Client: The site on the curli assembly protein CsgC is mostly β-strand, rich in serine, threonine and glutamine, with scattered hydrophobic side chains. How does a binder compete with water for such a surface? I have a 91-residue minibinder.

The target is: MARTRQSRPFFFRSMAMMAADLNLQVWLDSGTGAQAGMIVPYVQSPDSRVIDYQLQAIRQGASGTSRITQSGTVDLPADRPTALTQFSLSLGADDQCRIELLLFSQGVQAGVYRFACPRSH

The starting binder is: MEKFKKILPFKNKKEKEKAKKIIQKIIKYFQKKIKKYGGDYTIVPPLNQSKYPLEIEIYHPGKYILIIKFRFELIGKDKLLIEYEIILIKN

Consultant: Largely by pairing backbones. Binder Asp40, Thr42 and Val44, in strand 2, hydrogen-bond to target Ser90, Ser88 and Gln86, while binder Tyr41 covers target Ile68 and Leu89. All structures and outcomes here are computed predictions, untested by experiment. Each mutant is compared with the parent sequence, meaning the best binder so far.

Client: Should lysine 20 to tyrosine, valine 44 to threonine and glutamine 49 to asparagine make it bind worse?

Consultant: Yes, it is predicted to bind worse. In the parent, Val44 pairs with target Gln86, loop residue Gln49 bonds to the backbone of target Leu84, and helix residue Lys20 makes no lasting contact. The mutant has no reliable placement, so the cause is unclear.

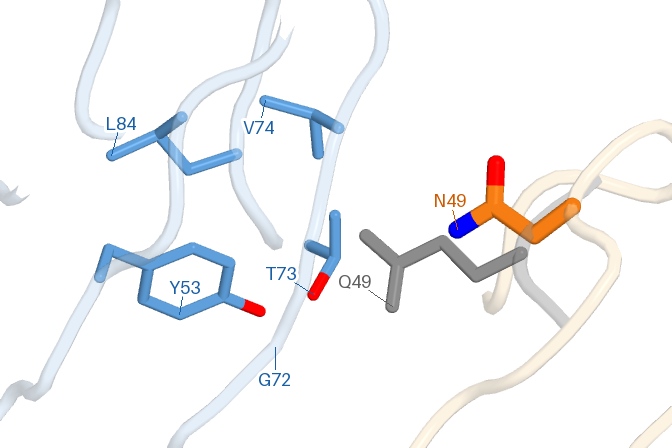
Glutamine 49 to asparagine, with the old side chain gray, the new one orange, and target residues including Tyr53 and Leu84 blue. Only one of the repeated predictions is pictured each time, with dashes for its possible hydrogen bonds; the text counts only contacts that most of the models share.

Client: Is aspartate 40 to glycine, with valine 44 to isoleucine and glutamate 55 to methionine, beneficial, detrimental or neutral?

Consultant: Neutral, by prediction, so the parent sequence stays. Gly40 keeps only the backbone bond to target Ser90, while Ile44 adds packing against target Gln86 and Met55, in strand 3, pairs with target Thr69. Gains and losses may cancel.

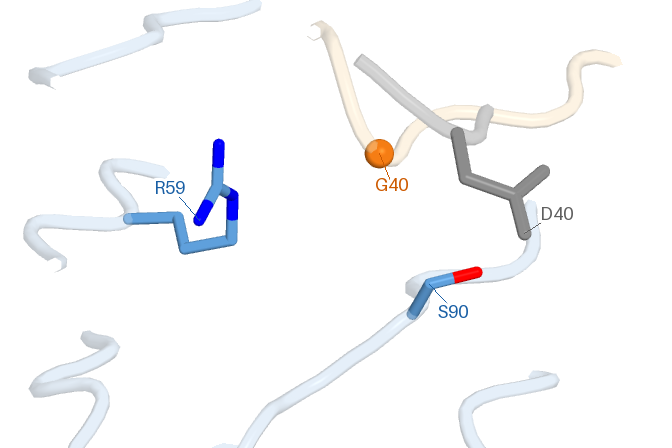
Aspartate 40 to glycine, beside target Arg59 and Ser90.

Client: True or false: isoleucine 43 to valine with tyrosine 52 to tryptophan weakens binding.

Consultant: False, predicted binding is far stronger, and this becomes the parent sequence. Both old residues only graze the target. Now Val43 rests on target Phe87, and Trp52, in strand 3, lies against target Gln70 and bonds to target Tyr53, plausibly through its indole NH. Binder Gln49 also gains packing against target Tyr53 and Val74. The substitutions share the credit.

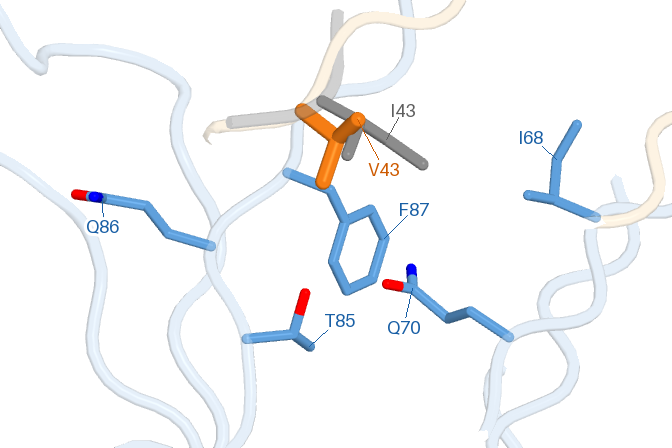
Isoleucine 43 to valine, near target Ile68, Gln70 and Phe87.

Client: How does glycine 38 to arginine with glutamate 57 to aspartate compare with that parent?

Consultant: It probably falls far short, and no dependable complex emerges. The parent's loop Gly38 brushes target Arg59, and its Glu57, in strand 3, has a backbone bond and salt bridge to target Arg67. Arginine may bring charge repulsion, and the shorter aspartate may bridge poorly.

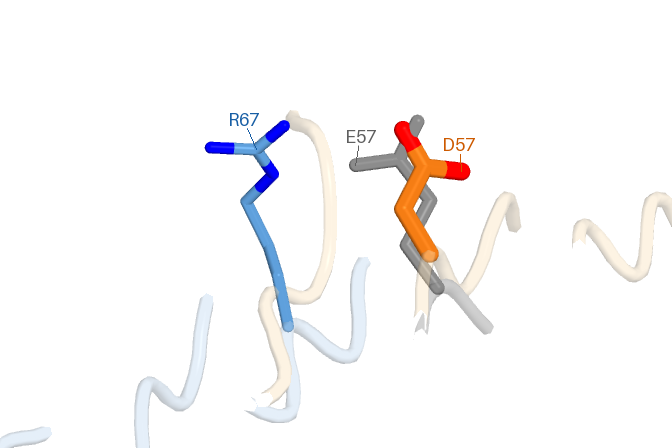
Glutamate 57 to aspartate, overlaid on the parent's pose beside target Arg67.

Client: Should leucine 54 to histidine with glutamate 55 to valine bind worse?

Consultant: Yes, far worse in the prediction. His54 touches target Gln70 as leucine does, but Val55 loses the backbone bond that this parent makes to target Thr69. The binder shifts and its Ile56 leaves target Ile68, suggesting disturbed pairing along strand 3.

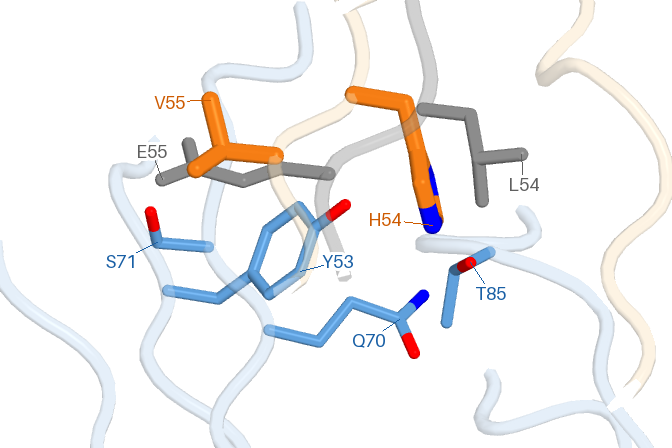
Leucine 54 to histidine and glutamate 55 to valine, near target Tyr53 and Gln70, with the parent overlaid on the mutant's pose.

Client: Which label fits glycine 39 to lysine, glutamine 49 to arginine and histidine 60 to phenylalanine?

Consultant: Strongly detrimental, as modelled. The parent's Gln49 engages target Tyr53, Val74 and Leu84, its loop Gly39 skims target Ser66, and its His60, in strand 3, meets target Ser63. Arginine might not fit glutamine's niche, but the mutant's position is too uncertain to tell.

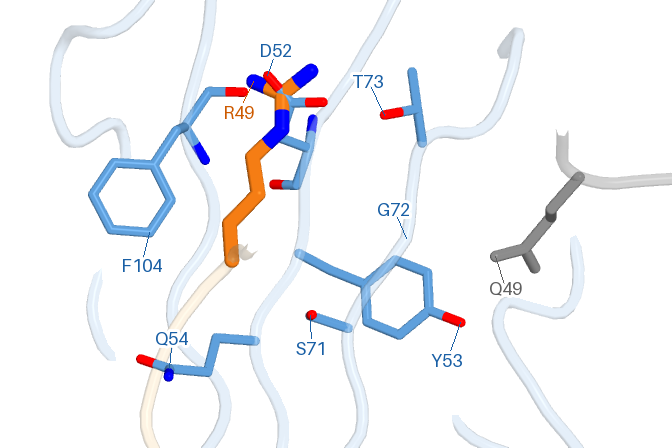
Glutamine 49 to arginine, overlaid on the parent's pose near target Asp52, Tyr53 and Thr73.

Client: True or false: glutamine 49 to asparagine with isoleucine 56 to leucine weakens binding.

Consultant: True, it is expected to be much weaker, with no settled binding mode. Both look conservative, but the shorter amide may miss target Tyr53 and Leu84, and leucine's different branching may spoil the fit of binder Ile56 against target Ile68.

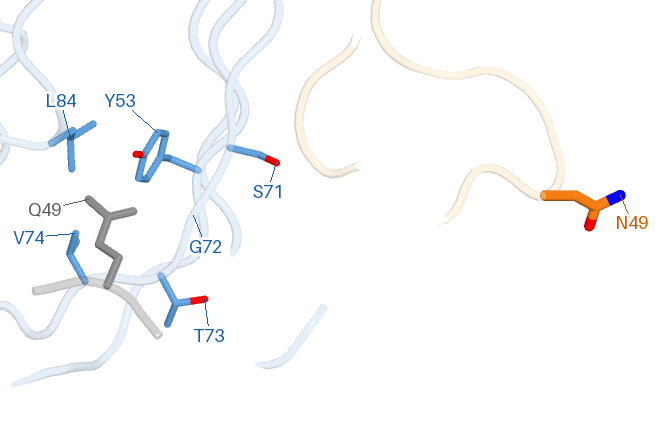
Glutamine 49 to asparagine, overlaid on the parent's pose near target Tyr53, Val74 and Leu84.

Client: Evaluate glycine 38 to tyrosine with glutamine 49 to asparagine.

Consultant: It probably underperforms badly. Tyr38 finds no stable contact, Asn49 loses glutamine's hydrogen bonds to target Tyr53 and Leu84, and binder Trp52 loses its bond to that tyrosine too. This suggests that glutamine's extra methylene supplies necessary reach.

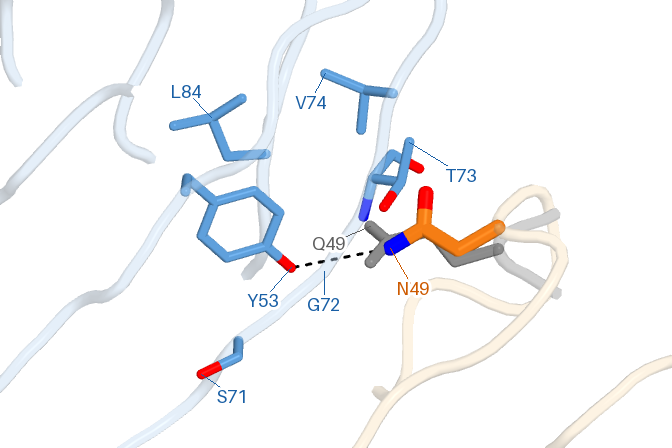
Glutamine 49 to asparagine, near target Tyr53, Gly72, Thr73 and Leu84.

Client: Would valine 44 to lysine with glutamate 57 to arginine bind worse?

Consultant: Yes, predicted binding is far worse, with no credible docking. The parent's Val44 pairs with and leans on target Gln86, which flexible, charged lysine may do poorly. Arg57 would replace the salt bridge to target Arg67 with like charges.

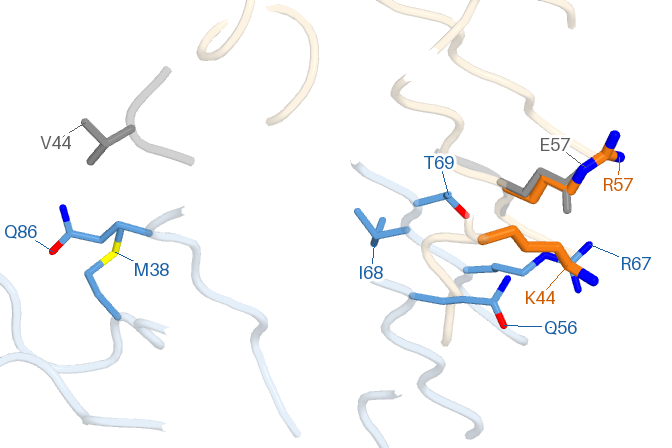
Valine 44 to lysine and glutamate 57 to arginine, overlaid on the parent's pose near target Met38, Arg67 and Gln86.

Client: Choose a label for glycine 39 to glutamine with glutamate 55 to tryptophan.

Consultant: Highly detrimental, by computation. In the parent, Gly39 lightly touches target Ser66 and Glu55 pairs with target Thr69. The mutant cannot be placed reliably, so contacts do not explain the loss.

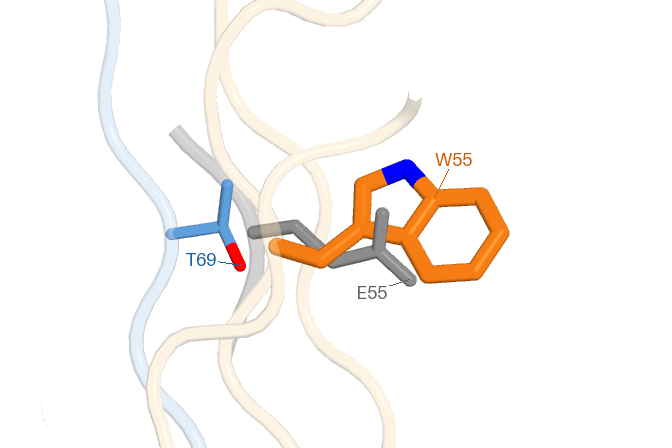
Glutamate 55 to tryptophan, overlaid on the parent's pose beside target Thr69.

Client: True or false: valine 44 to serine with tyrosine 59 to glutamine weakens binding.

Consultant: True, modelled binding drops sharply. Ser44 keeps the backbone bond to target Gln86 but loses the packing, and binder residue 59, in strand 3, switches backbone partner from target Thr65 to Arg67. Hydrogen bonds from binder Asp40 to target Ser90 and binder Gln49 to target Tyr53 also go, suggesting a wider disturbance.

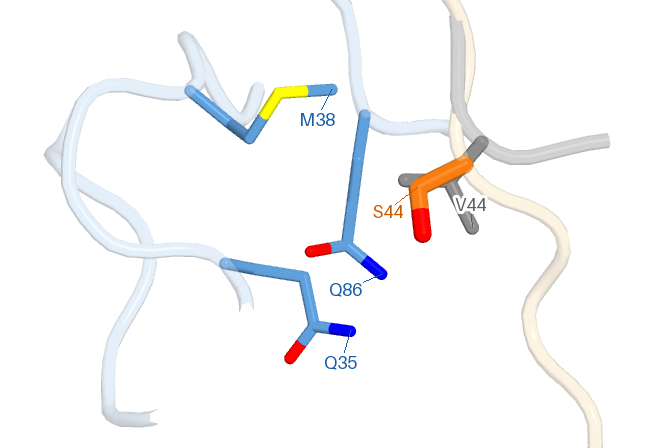
Valine 44 to serine, near target Gln35, Met38 and Gln86.

Client: How does isoleucine 34 to leucine with tyrosine 59 to glutamine compare?

Consultant: It probably outperforms the parent sequence, and replaces it. Helix residue 34 has no steady target contact either way, Gln59 keeps tyrosine's backbone bond to target Thr65, and binder Tyr41 loses its packing with target Leu89. These contacts do not explain the gain. Still, Gln59 is tolerated here, which casts suspicion on Ser44 in the previous mutant.

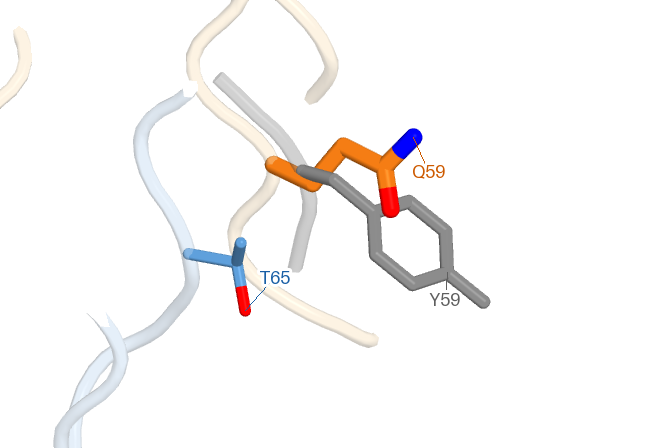
Tyrosine 59 to glutamine, beside target Thr65.

Client: Should threonine 42 to valine, valine 43 to tryptophan and glutamate 57 to tyrosine bind worse than this new parent?

Consultant: Yes, far worse by prediction, although the contacts do not show why. Backbone bonds persist, Val42 adds contact with target Met38, Trp43 still meets target Phe87, and Tyr57 lies along target Arg67. More contact need not mean a better design.

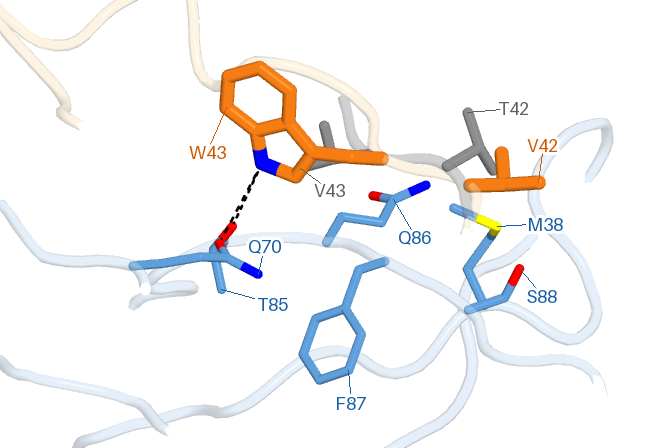
Valine 43 to tryptophan and threonine 42 to valine, near target Met38, Phe87 and Ser88.

Client: What label goes on glutamine 49 to tyrosine with glutamate 57 to tryptophan?

Consultant: Severely detrimental, as predicted, with no trustworthy pose. A rigid ring probably cannot reproduce glutamine's bonds to target Tyr53 and Leu84, and bulky Trp57 might upset the pairing with target Arg67.

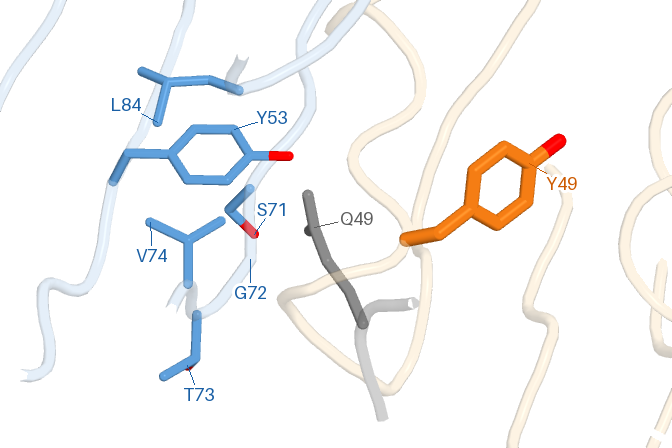
Glutamine 49 to tyrosine, overlaid on the parent's pose near target Tyr53, Val74 and Leu84.

Client: True or false: valine 44 to asparagine with glutamine 59 to leucine weakens binding.

Consultant: True, it is computed to be weaker. Asn44 retains valine's contacts with target Gln86 and Leu59 still pairs with target Thr65, so contacts offer no explanation. Asparagine's low preference for β-strands may matter.

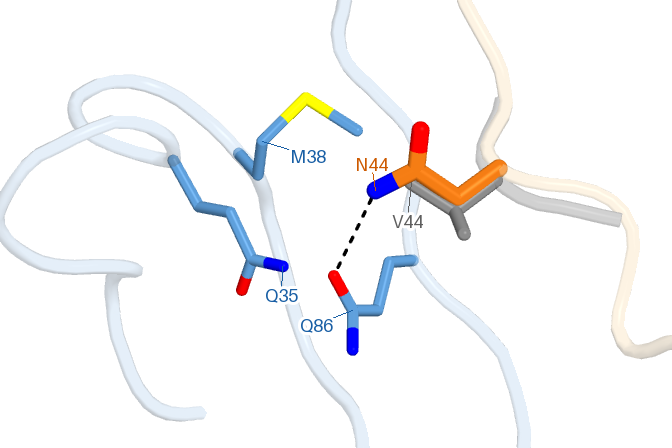
Valine 44 to asparagine, near target Gln35, Met38 and Gln86.

Client: Evaluate aspartate 40 to threonine with isoleucine 58 to asparagine.

Consultant: It probably does much worse, and its placement is uncertain. The parent's Asp40 holds target Ser90 through backbone and side chain, while its Ile58 grazes target Thr65 and Ser66. Threonine may weaken that hold, or asparagine may destabilize strand 3.

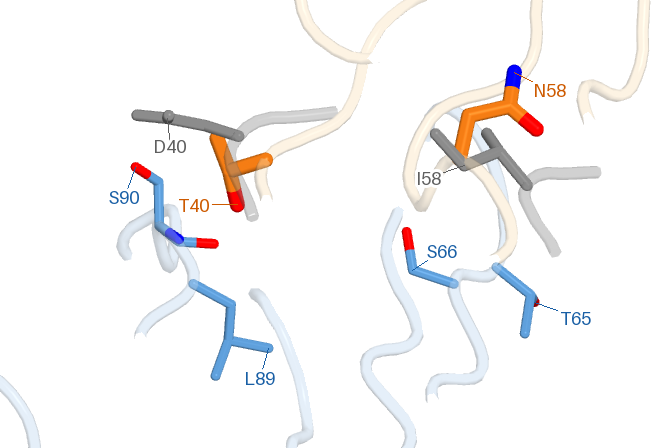
Aspartate 40 to threonine and isoleucine 58 to asparagine, overlaid on the parent's pose near target Ser66 and Ser90.

Client: Would proline 45 to threonine with glutamate 57 to phenylalanine bind worse?

Consultant: Yes, it is expected to bind far worse, with no convincing complex. Binder Pro45 has no persistent target contact but may stiffen the loop leading to Gln49. Phenylalanine also removes the negative charge beside target Arg67.

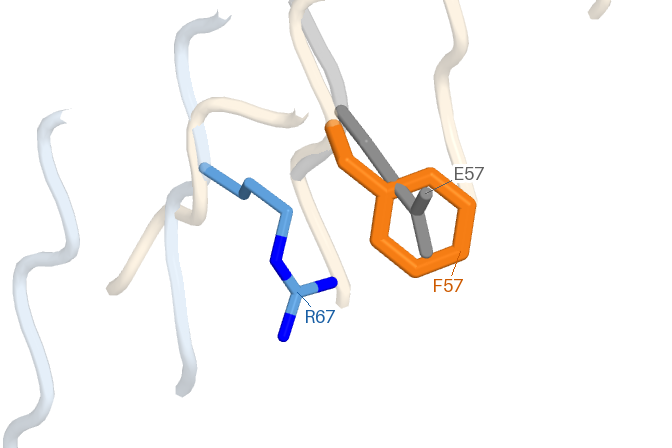
Glutamate 57 to phenylalanine, overlaid on the parent's pose beside target Arg67.

Client: Is valine 43 to proline with glutamate 55 to proline beneficial, detrimental or neutral?

Consultant: Very detrimental in the prediction, leaving no clear binding mode. The parent's Val43 sits on target Phe87 and its Glu55 pairs with target Thr69. Proline lacks a backbone NH and likely distorts both strands.

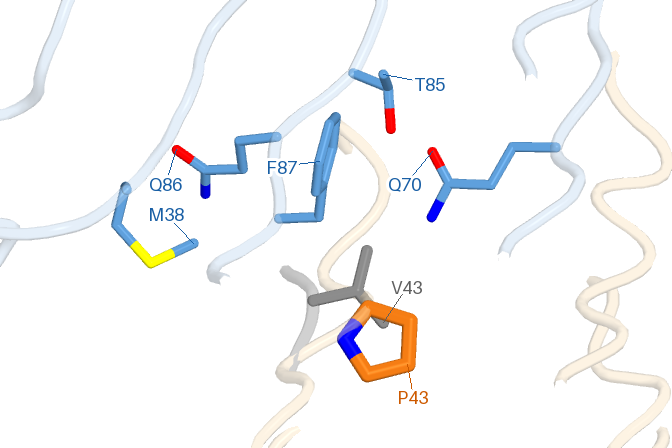
Valine 43 to proline, near target Gln86 and Phe87.

Client: True or false: glycine 39 to leucine, proline 53 to glutamate and isoleucine 58 to leucine weaken binding.

Consultant: False, predicted binding is stronger, and this becomes the parent sequence. Where glycine has no steady contact, Leu39 reaches target Ser66, Ile68 and Leu89, plausibly shielding a hydrophobic patch. Leu58 settles against target Ser66, and Glu53, in strand 3, keeps the backbone bond to target Ser71 without proline's packing. Binder Gly38, Tyr41 and Lys51 gain contacts with target Arg59, Leu89 and Thr73 respectively, though binder Gln49 leaves target Val74 and Trp52 loses its bond to target Tyr53. No substitution can be credited alone.

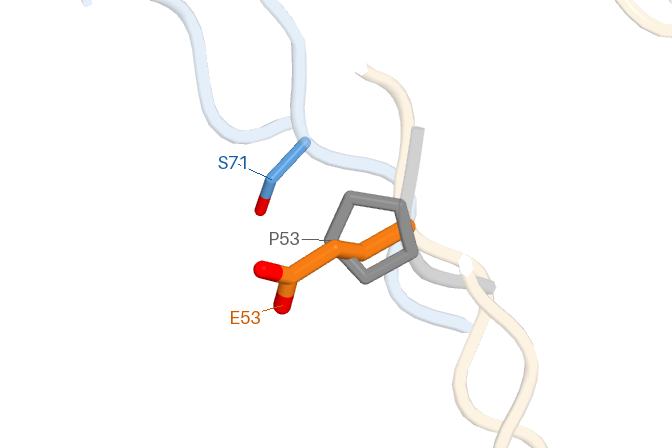
Proline 53 to glutamate, beside target Ser71.

Client: Which design is best overall?

Consultant: That one, with a confidently modelled interface and far better predicted binding than the start. It carries Leu34, Leu39, Val43, Trp52, Glu53, Leu58 and Gln59.

Its sequence is: MEKFKKILPFKNKKEKEKAKKIIQKIIKYFQKKLKKYGLDYTVVPPLNQSKWELEIELQHPGKYILIIKFRFELIGKDKLLIEYEIILIKN

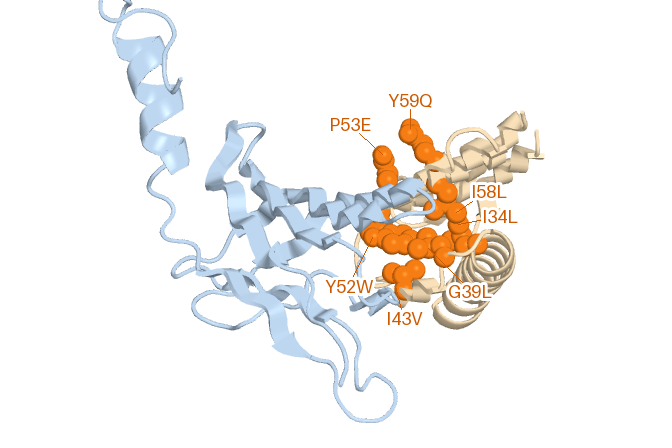
The final complex, with the target pale blue, the binder pale orange and side chains that differ from the start as orange spheres.

Client: So what does this target want from a binder?

Consultant: The predictions favor two paired strands: binder positions 40, 42 and 44 along target Ser90, Ser88 and Gln86, and binder positions 53, 55, 57 and 59 along target Ser71, Thr69, Arg67 and Thr65. They favor hydrophobic cover for target Ile68, Phe87 and Leu89, supplied by binder Leu39, Tyr41, compact Val43 and Ile56. They also favor tryptophan at 52 against target Gln70, glutamine at 49 reaching target Tyr53 and Leu84, valine or isoleucine at 44, and glutamate at 57 beside target Arg67.

They disfavor prolines at binder positions 43 and 55, polar residues at 39 or 44, large residues at 38, and every replacement tried for Gln49 or Glu57. Because the substitutions come in groups, each preference remains an inference.